User: What surface does this nanobody cover on its target, a RING-type domain-containing protein from Panagrolaimidae?

Target: MPDCQLVTCGICYDEMEAKKGVATVECGHIFDKECMEQYVEHARQQIQMRYHDTDDEDRPQLEMRVPCPICRTPLEDDQFESPEKH

Starting nanobody: QVQLQESGGGLVQAGGSLRLSCAASGNISNINVRGWYRQAPGKERELVASINSISMTKYADSVKGRFTISRDNAKNTVYLQMNSLKPEDTAVYYCAAASLSNYLRPRIRESEVNYWGQGTQVTVSS

The two are predicted to dock like this:
Amino acid sequence: MPDCQLVTCGICYDEMEAKKGVATVECGHIFDKECMEQYVEHARQQIQMRYHDTDDEDRPQLEMRVPCPICRTPLEDDQFESPEKH
Amino acid sequence: QVQLQESGGGLVQAGGSLRLSCAASGNISNINVRGWYRQAPGKERELVASINSISMTKYADSVKGRFTISRDNAKNTVYLQMNSLKPEDTAVYYCAAASLSNYLRPRIRESEVNYWGQGTQVTVSS
Repeated sequence: MPDCQLVTCGICYDEMEAKKGVATVECGHIFDKECMEQYVEHARQQIQMRYHDTDDEDRPQLEMRVPCPICRTPLEDDQFESPEKH
Repeated sequence: QVQLQESGGGLVQAGGSLRLSCAASGNISNINVRGWYRQAPGKERELVASINSISMTKYADSVKGRFTISRDNAKNTVYLQMNSLKPEDTAVYYCAAASLSNYLRPRIRESEVNYWGQGTQVTVSS
């Protein structure tokens, strides 16, 4: 193994040290922490706008979880782990 | 068919601030990432900051916490607010724009830049 672990961000496609990344627990996709944080903020804003634009009777059907940028799997808010896991 | 015009460069004392502007004109509908590169004498051109159409950003490690990129869609203008300037920030700053296939990407690689500005000199005296 190289002296530093390099991983590729699924958002910006840059290589980065694994310590700067996160992996989604649900689907195992890897992202730069800063890219993922910014994407999640944007996605949450979009979800809130959709919620407010949706009639009350239809709101329970809405997906309120942020989708994975790669595979669209709904992500729980705190389900991220280090890419360095085996 | 896209023109980028930088402004706001100049001479400033260390610790000071400058704000660069980059106005875009022409057929800009396909531009989805914009940013700033800089080149100091004898050095390679390096990315300083970039911002995509949903306001995701990337910064060089050397400028994080001091520089802020932002955009004003009504004016088709991108700004670089540069605070706590250091002599090592002295360089020609170039506005850059690209049309990337994935709009979520917040970083322009130099080889991906479709349009460059003419450059504006920033000089930070000690």

Expert: CDR2 lies against a helix bearing the target's Cys35, Gln38, Tyr39 and His42, while CDR3 covers the target's Cys12, Tyr13 and Asp14 and reaches Tyr39. Numbering is sequential along each chain, without an antibody scheme. All structures and binding effects here are computed and have not been tested experimentally. Each mutant is compared with the template, the best design so far.

User: What does K58N do in CDR2?

Expert: It is predicted to bind worse. Lys58 rests against the target's Cys12 and forms a salt bridge with its Asp32. The mutant has no reliable placement, perhaps because asparagine lacks both the reach and the charge.

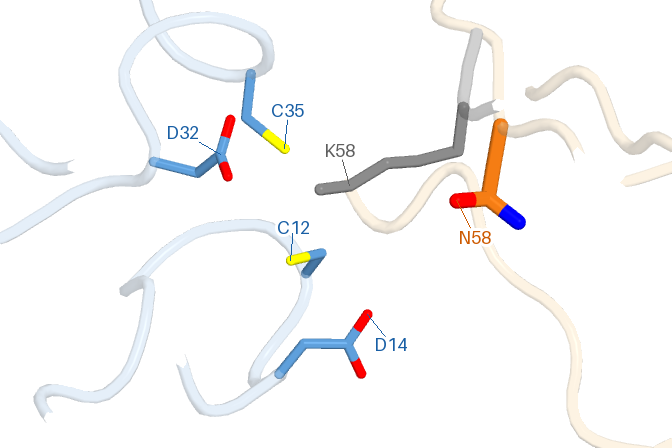
K58N near target Cys12, Asp14, Asp32 and Cys35, with the old side chain gray, the new one orange and target residues blue. The close-ups each come from a single predicted structure, whose polar contacts are dashed; the description keeps to bonds found in a majority of the models.

User: And R105M in CDR3?

Expert: The predicted effect is positive, so this becomes the template. Arg105 lies against the target's Tyr13, and methionine adds Cys12, suggesting that a flexible nonpolar chain suits this patch. The binder's Met56 also gains the target's Ile11, although Asn102 loses its hydrogen bond to Tyr13.

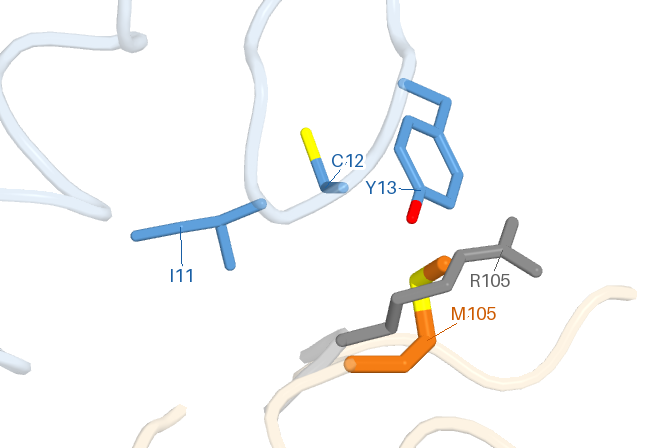
R105M beside target Ile11, Cys12 and Tyr13.

User: How does N102P fare in the same loop?

Expert: Predicted binding is weaker. In this template Asn102 hydrogen-bonds to the backbone of the target's Ile11. Proline cannot donate a hydrogen bond and restricts the loop, either of which could explain the uncertain pose.

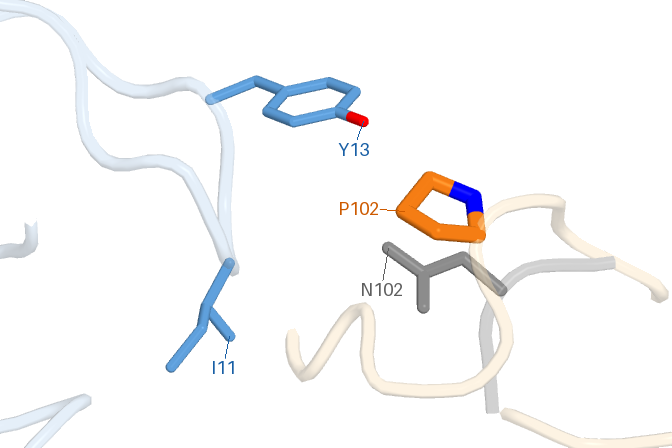
N102P beside target Ile11 and Tyr13.

User: What about R107M?

Expert: It brings a large predicted loss, with no dependable pose. Arg107 forms a salt bridge with the target's Asp14, and methionine probably offers too little polarity beside that carboxylate.

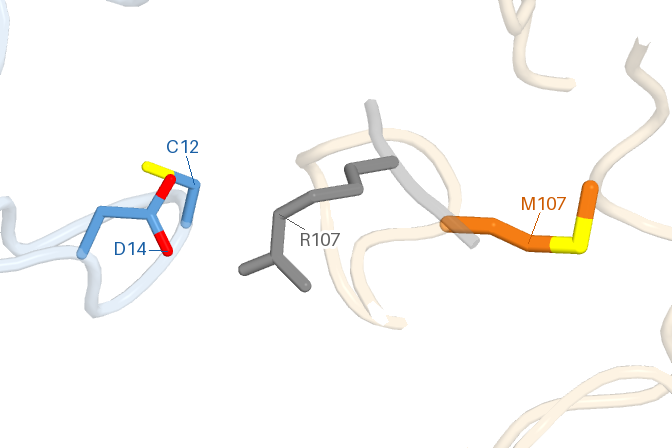
R107M laid onto the template's pose, near target Cys12 and Asp14.

User: What happens with L104P+P106N?

Expert: This mutant is predicted to bind better, and both mutations carry forward. Leu104 touches the target's Tyr39, while Pro104 also nestles against Ile11 and Pro69. Position 106 trades proline's packing against target Cys12 for glancing contacts. The binder's Asn102 regains its hydrogen bond to Tyr13, Arg107 swaps its salt bridge for hydrogen bonding to the target backbone, and Met56 leaves Cys35. Moving the proline may reshape CDR3, but neither mutation can take the credit alone.

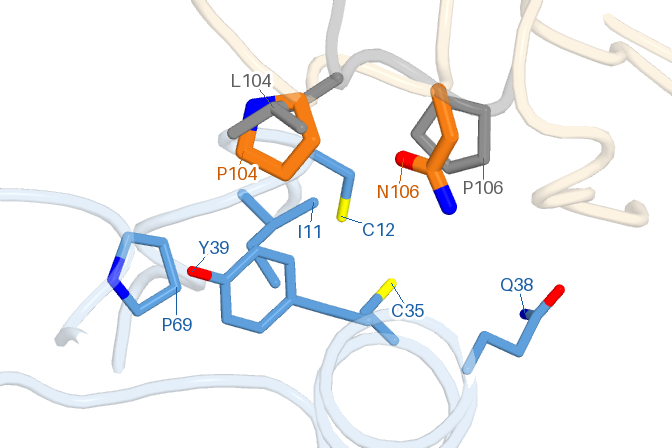
L104P+P106N among target Ile11, Cys12, Cys35, Gln38, Tyr39 and Pro69.

User: Back in CDR2, what does I54V+S55D do?

Expert: The predicted effect is strongly negative, and the pose is unresolved. Ile54 leans on the target's His42, and Ser55 grazes its Gln38. Valine may fall short of the histidine, or the new charge may be unwelcome.

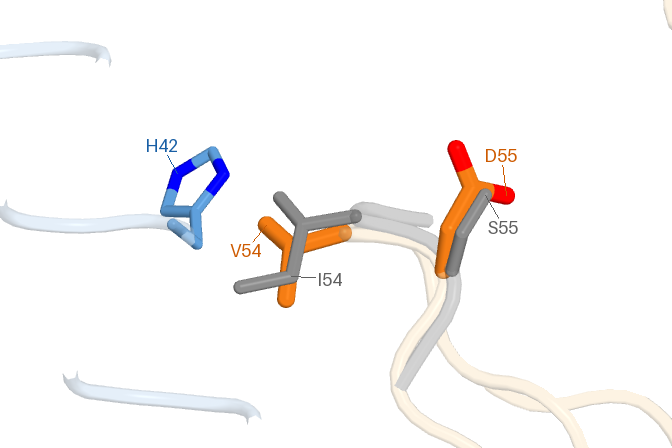
I54V+S55D laid onto the template's pose, near target His42.

User: And I54Y+N102L+R107Y?

Expert: Predicted binding is much weaker, with no trustworthy placement. The mutations replace Ile54 against the target's His42, Asn102's hydrogen bond to its Tyr13, and Arg107's hydrogen bonds to the backbone of Cys12 and Tyr13. Added bulk and lost polar contacts are both plausible causes.

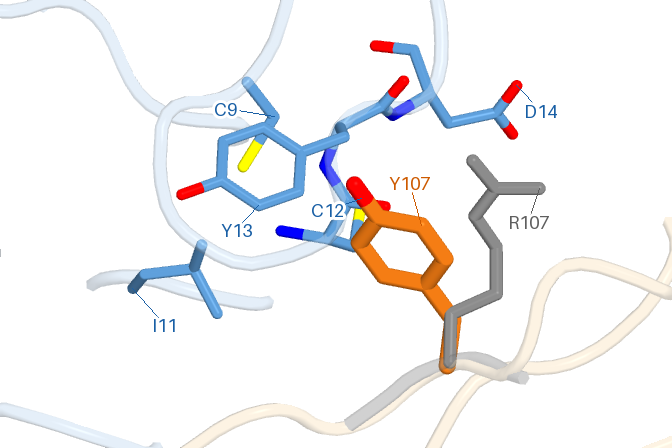
R107Y from this mutant, laid onto the template's pose near target Cys12, Tyr13 and Asp14.

User: How does R109K in CDR3 compare?

Expert: It is predicted to bind far worse, and its pose is uncertain. Arg109 only brushes the target's Tyr13 in this template and lysine keeps the charge, so the contacts do not explain the result.

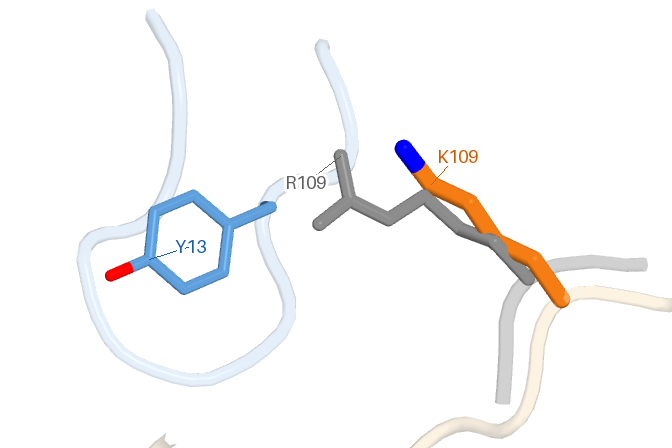
R109K beside target Tyr13.

User: What about I54E+N106P?

Expert: The result is a large predicted loss without a settled pose. Glutamate puts a charge where Ile54 meets the target's His42. Proline replaces Asn106's light contacts with target Ile11, Cys12, Cys35 and Gln38, and may over-restrict a loop that now holds Pro104. Either mutation could be responsible.

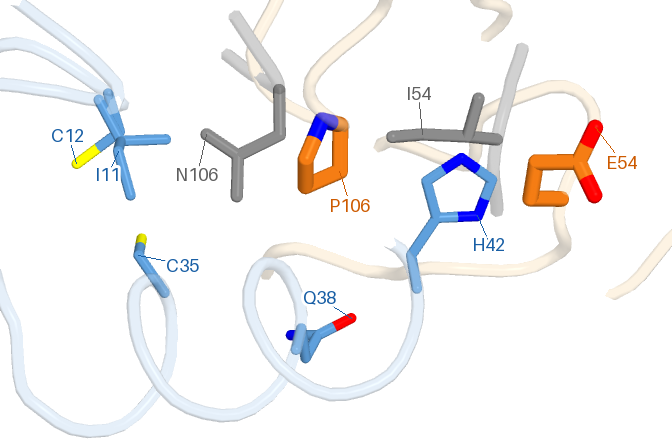
I54E+N106P near target Ile11, Cys12, Cys35, Gln38 and His42.

User: What does R107S do?

Expert: Predicted binding is far weaker, with no reliable pose. Arg107 lies against the target's Cys12 and Asp14 and hydrogen-bonds to the backbone of Cys12 and Tyr13. Serine is probably too short to replace those interactions in this version of the loop.

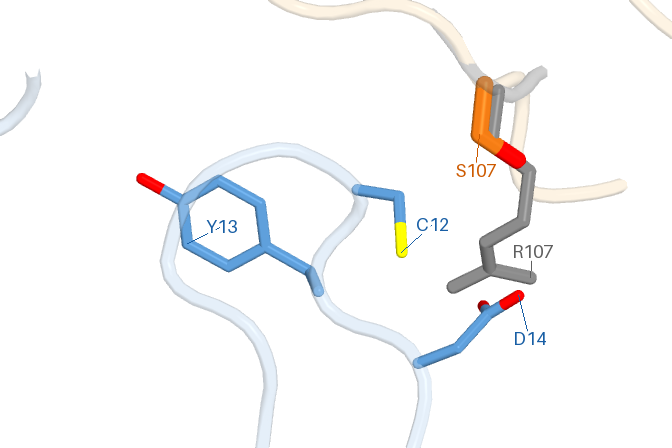
R107S beside target Cys12, Tyr13 and Asp14.

User: And M105R+R107S+R109K?

Expert: Together they give a predicted gain and become the template. Arg105 keeps the target's Tyr13 but gives up methionine's contact with Cys12, which Ser107 still touches. Lys109 now lies against Tyr13, hydrogen-bonds to its backbone and forms a salt bridge with target Asp14. The binder's Lys58 leaves Asp32 for Asp14 and gains Cys35.

R107S and R109K each bring a large predicted loss alone, so these positions appear to depend on one another. A small residue at 107 may let the lysines approach Asp14.

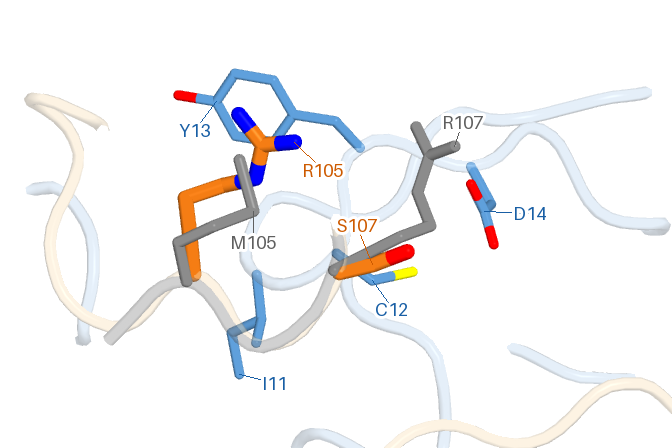
R107S and M105R from this mutant, near target Ile11, Cys12, Tyr13 and Asp14.

User: How does R105P+N106G fare?

Expert: It is predicted to bind much worse, and the model cannot place it reliably. Proline lacks the long chain that Arg105 lays against the target's Tyr13, and glycine removes the lightly engaged Asn106 side chain. A rigid residue next to a very flexible one may also distort CDR3.

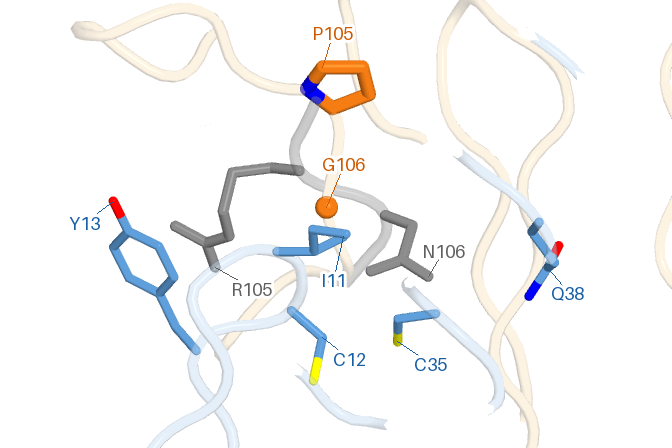
R105P+N106G laid onto the template's pose, near target Ile11, Cys12, Tyr13, Cys35 and Gln38.

User: What about M56F+K58V+S107N?

Expert: The predicted effect is strongly negative, with an uncertain pose. Met56 fits among the target's Ile11, Gln38 and Tyr39, where a rigid ring may be awkward. Valine cannot reproduce Lys58's salt bridge to target Asp14, and asparagine adds bulk where Ser107 meets Cys12. Their separate shares are unknown.

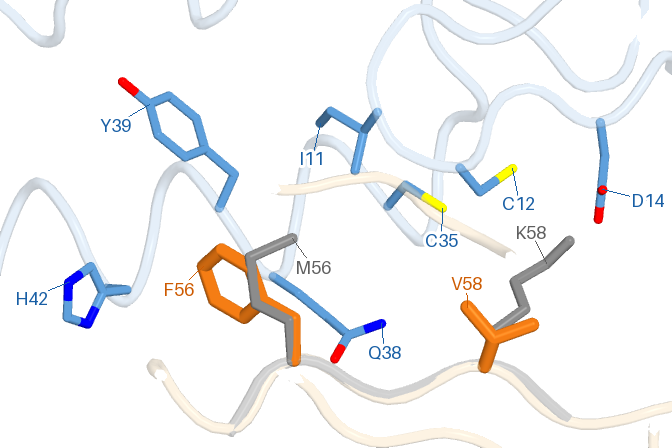
M56F and K58V from this mutant, laid onto the template's pose near target Ile11, Cys12, Asp14, Cys35, Gln38 and Tyr39.

User: And K58G+R105W+S107Y?

Expert: This is a large predicted loss, and the nanobody adopts a different pose. Trp105 meets the target's Tyr39, whereas Arg105 meets Tyr13. Gly58 and Tyr107 make no steady contact, so the hold of Lys58 and Ser107 around target Cys12 is gone, along with the lysine's salt bridge.

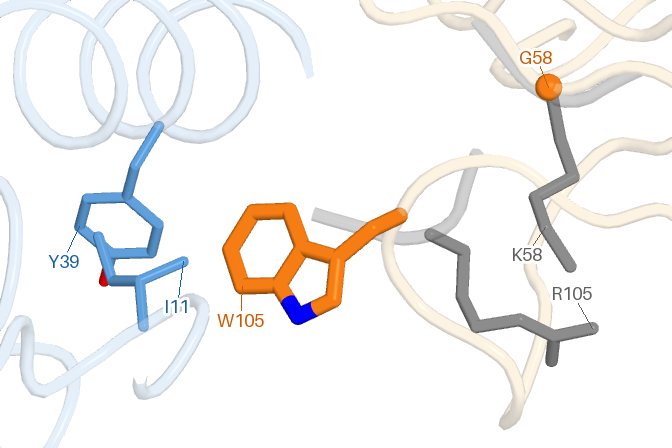
R105W and K58G from this mutant, with the old binder laid onto the new pose near target Ile11 and Tyr39.

User: What does Y103H+R105F+N106E do to CDR3?

Expert: Predicted binding is much weaker, and no dependable pose emerges. Tyr103 only skims the target's Tyr39, His42, Pro69 and Arg72. Phenylalanine may fit against target Tyr13 less readily than flexible Arg105, and Glu106 brings a negative charge toward an acidic surface. None of these effects is isolated.

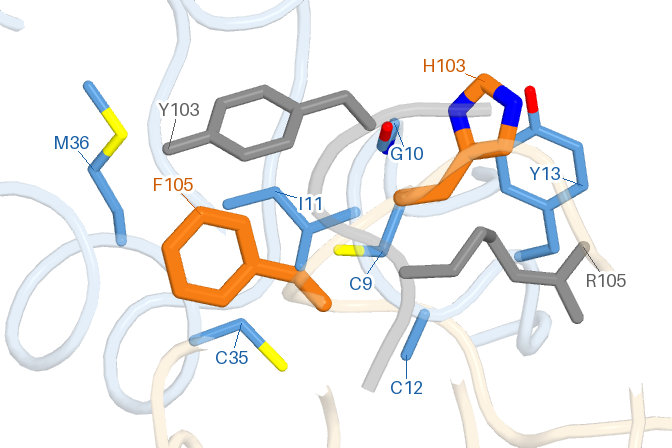
R105F and Y103H from this mutant, laid onto the template's pose near target Ile11, Cys12, Tyr13 and Cys35.

User: What about R105S by itself?

Expert: It is predicted to bind far worse, with an unresolved pose. Arginine and methionine both reach the target's Tyr13 from here, so serine's short side chain is the likely problem.

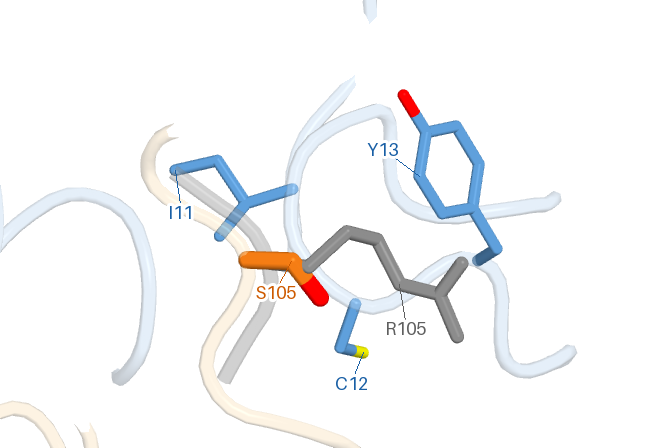
R105S beside target Ile11, Cys12 and Tyr13.

User: And the reversion P104L?

Expert: The predicted effect is positive, making this the template. Leucine keeps the target's Tyr39 but drops proline's contacts with Ile11 and Pro69. The binder's Arg105 now touches target Cys12 and hydrogen-bonds to its backbone, and framework Asp61 gains a salt bridge with target Lys20. Asn102 loses its packing against Tyr13, and Lys109 its hydrogen bond to that backbone. A freer loop may settle better, which would explain a gain despite leucine's narrower contact.

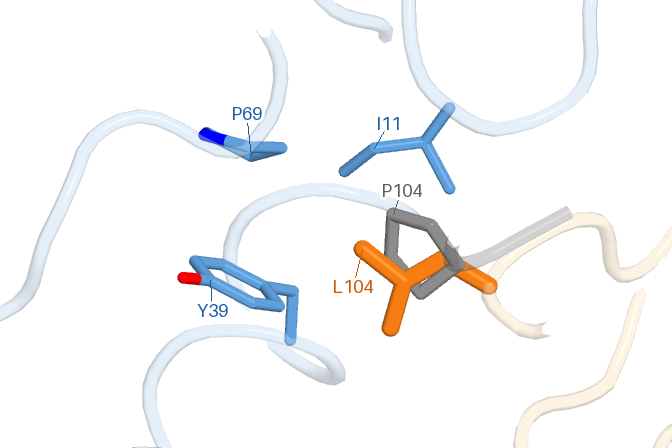
P104L near target Ile11, Tyr39 and Pro69.

User: How does I54L+S107R compare?

Expert: It gives a predicted loss. Leu54 still meets the target's His42. Arg107 forms a salt bridge with target Asp14, replacing serine's hydrogen bond there and its contact with Cys12. The binder's Lys58 regains Asp32 but leaves Cys35, and Arg105 loses its packing against Cys12. Arginine may crowd its neighbors, though leucine could also contribute.

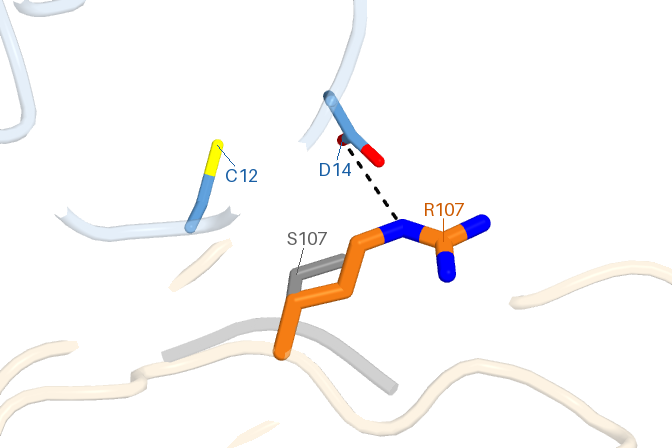
S107R from this mutant, beside target Cys12 and Asp14.

User: Which design is best overall?

Expert: It is the template obtained with P104L, which is predicted to bind far better than the start and has a confidently modeled interface. Its net change is P106N+R107S+R109K.

Final nanobody: QVQLQESGGGLVQAGGSLRLSCAASGNISNINVRGWYRQAPGKERELVASINSISMTKYADSVKGRFTISRDNAKNTVYLQMNSLKPEDTAVYYCAAASLSNYLRNSIKESEVNYWGQGTQVTVSS

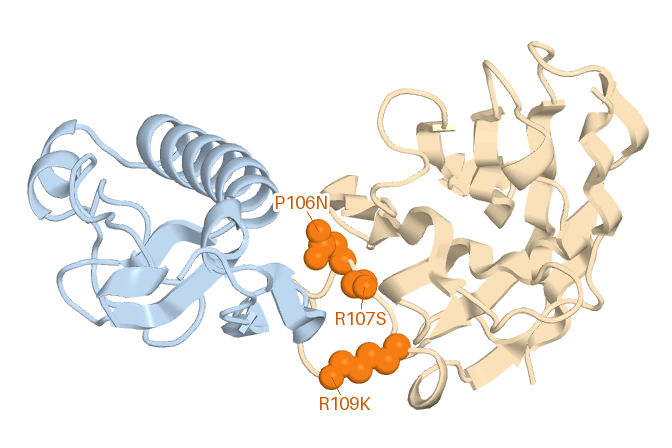
The final complex, with the target pale blue, the binder pale orange and side chains that differ from the start as orange spheres.

User: What does this target want from a binder?

Expert: Along the target's helix, the predictions favor Ile54 against His42, Met56 against Gln38 and Tyr39, Thr57 hydrogen-bonding to Gln38, and Leu104 against Tyr39. The framework's Asp61 and Lys64 pair with the target's Lys20 and Glu34.

Around the target's Cys12, Tyr13 and Asp14, they favor a long positive side chain at binder position 58, a hydrogen-bonding asparagine at 102, and a long flexible residue such as arginine or methionine at 105. With Asn106 in place, Ser107 and Lys109 are favored as a set with Arg105, though neither is favored alone beside Met105.

The predictions argue against shortening 58 or 105, putting proline at 102, or making 107 nonpolar. Mutants with aromatic rings at 105 or 107, or new acidic residues at 54, 55 or 106, also fare poorly, although always alongside other mutations. An extra contact or salt bridge does not guarantee a predicted gain, so each CDR3 mutation is best judged together with its neighbors.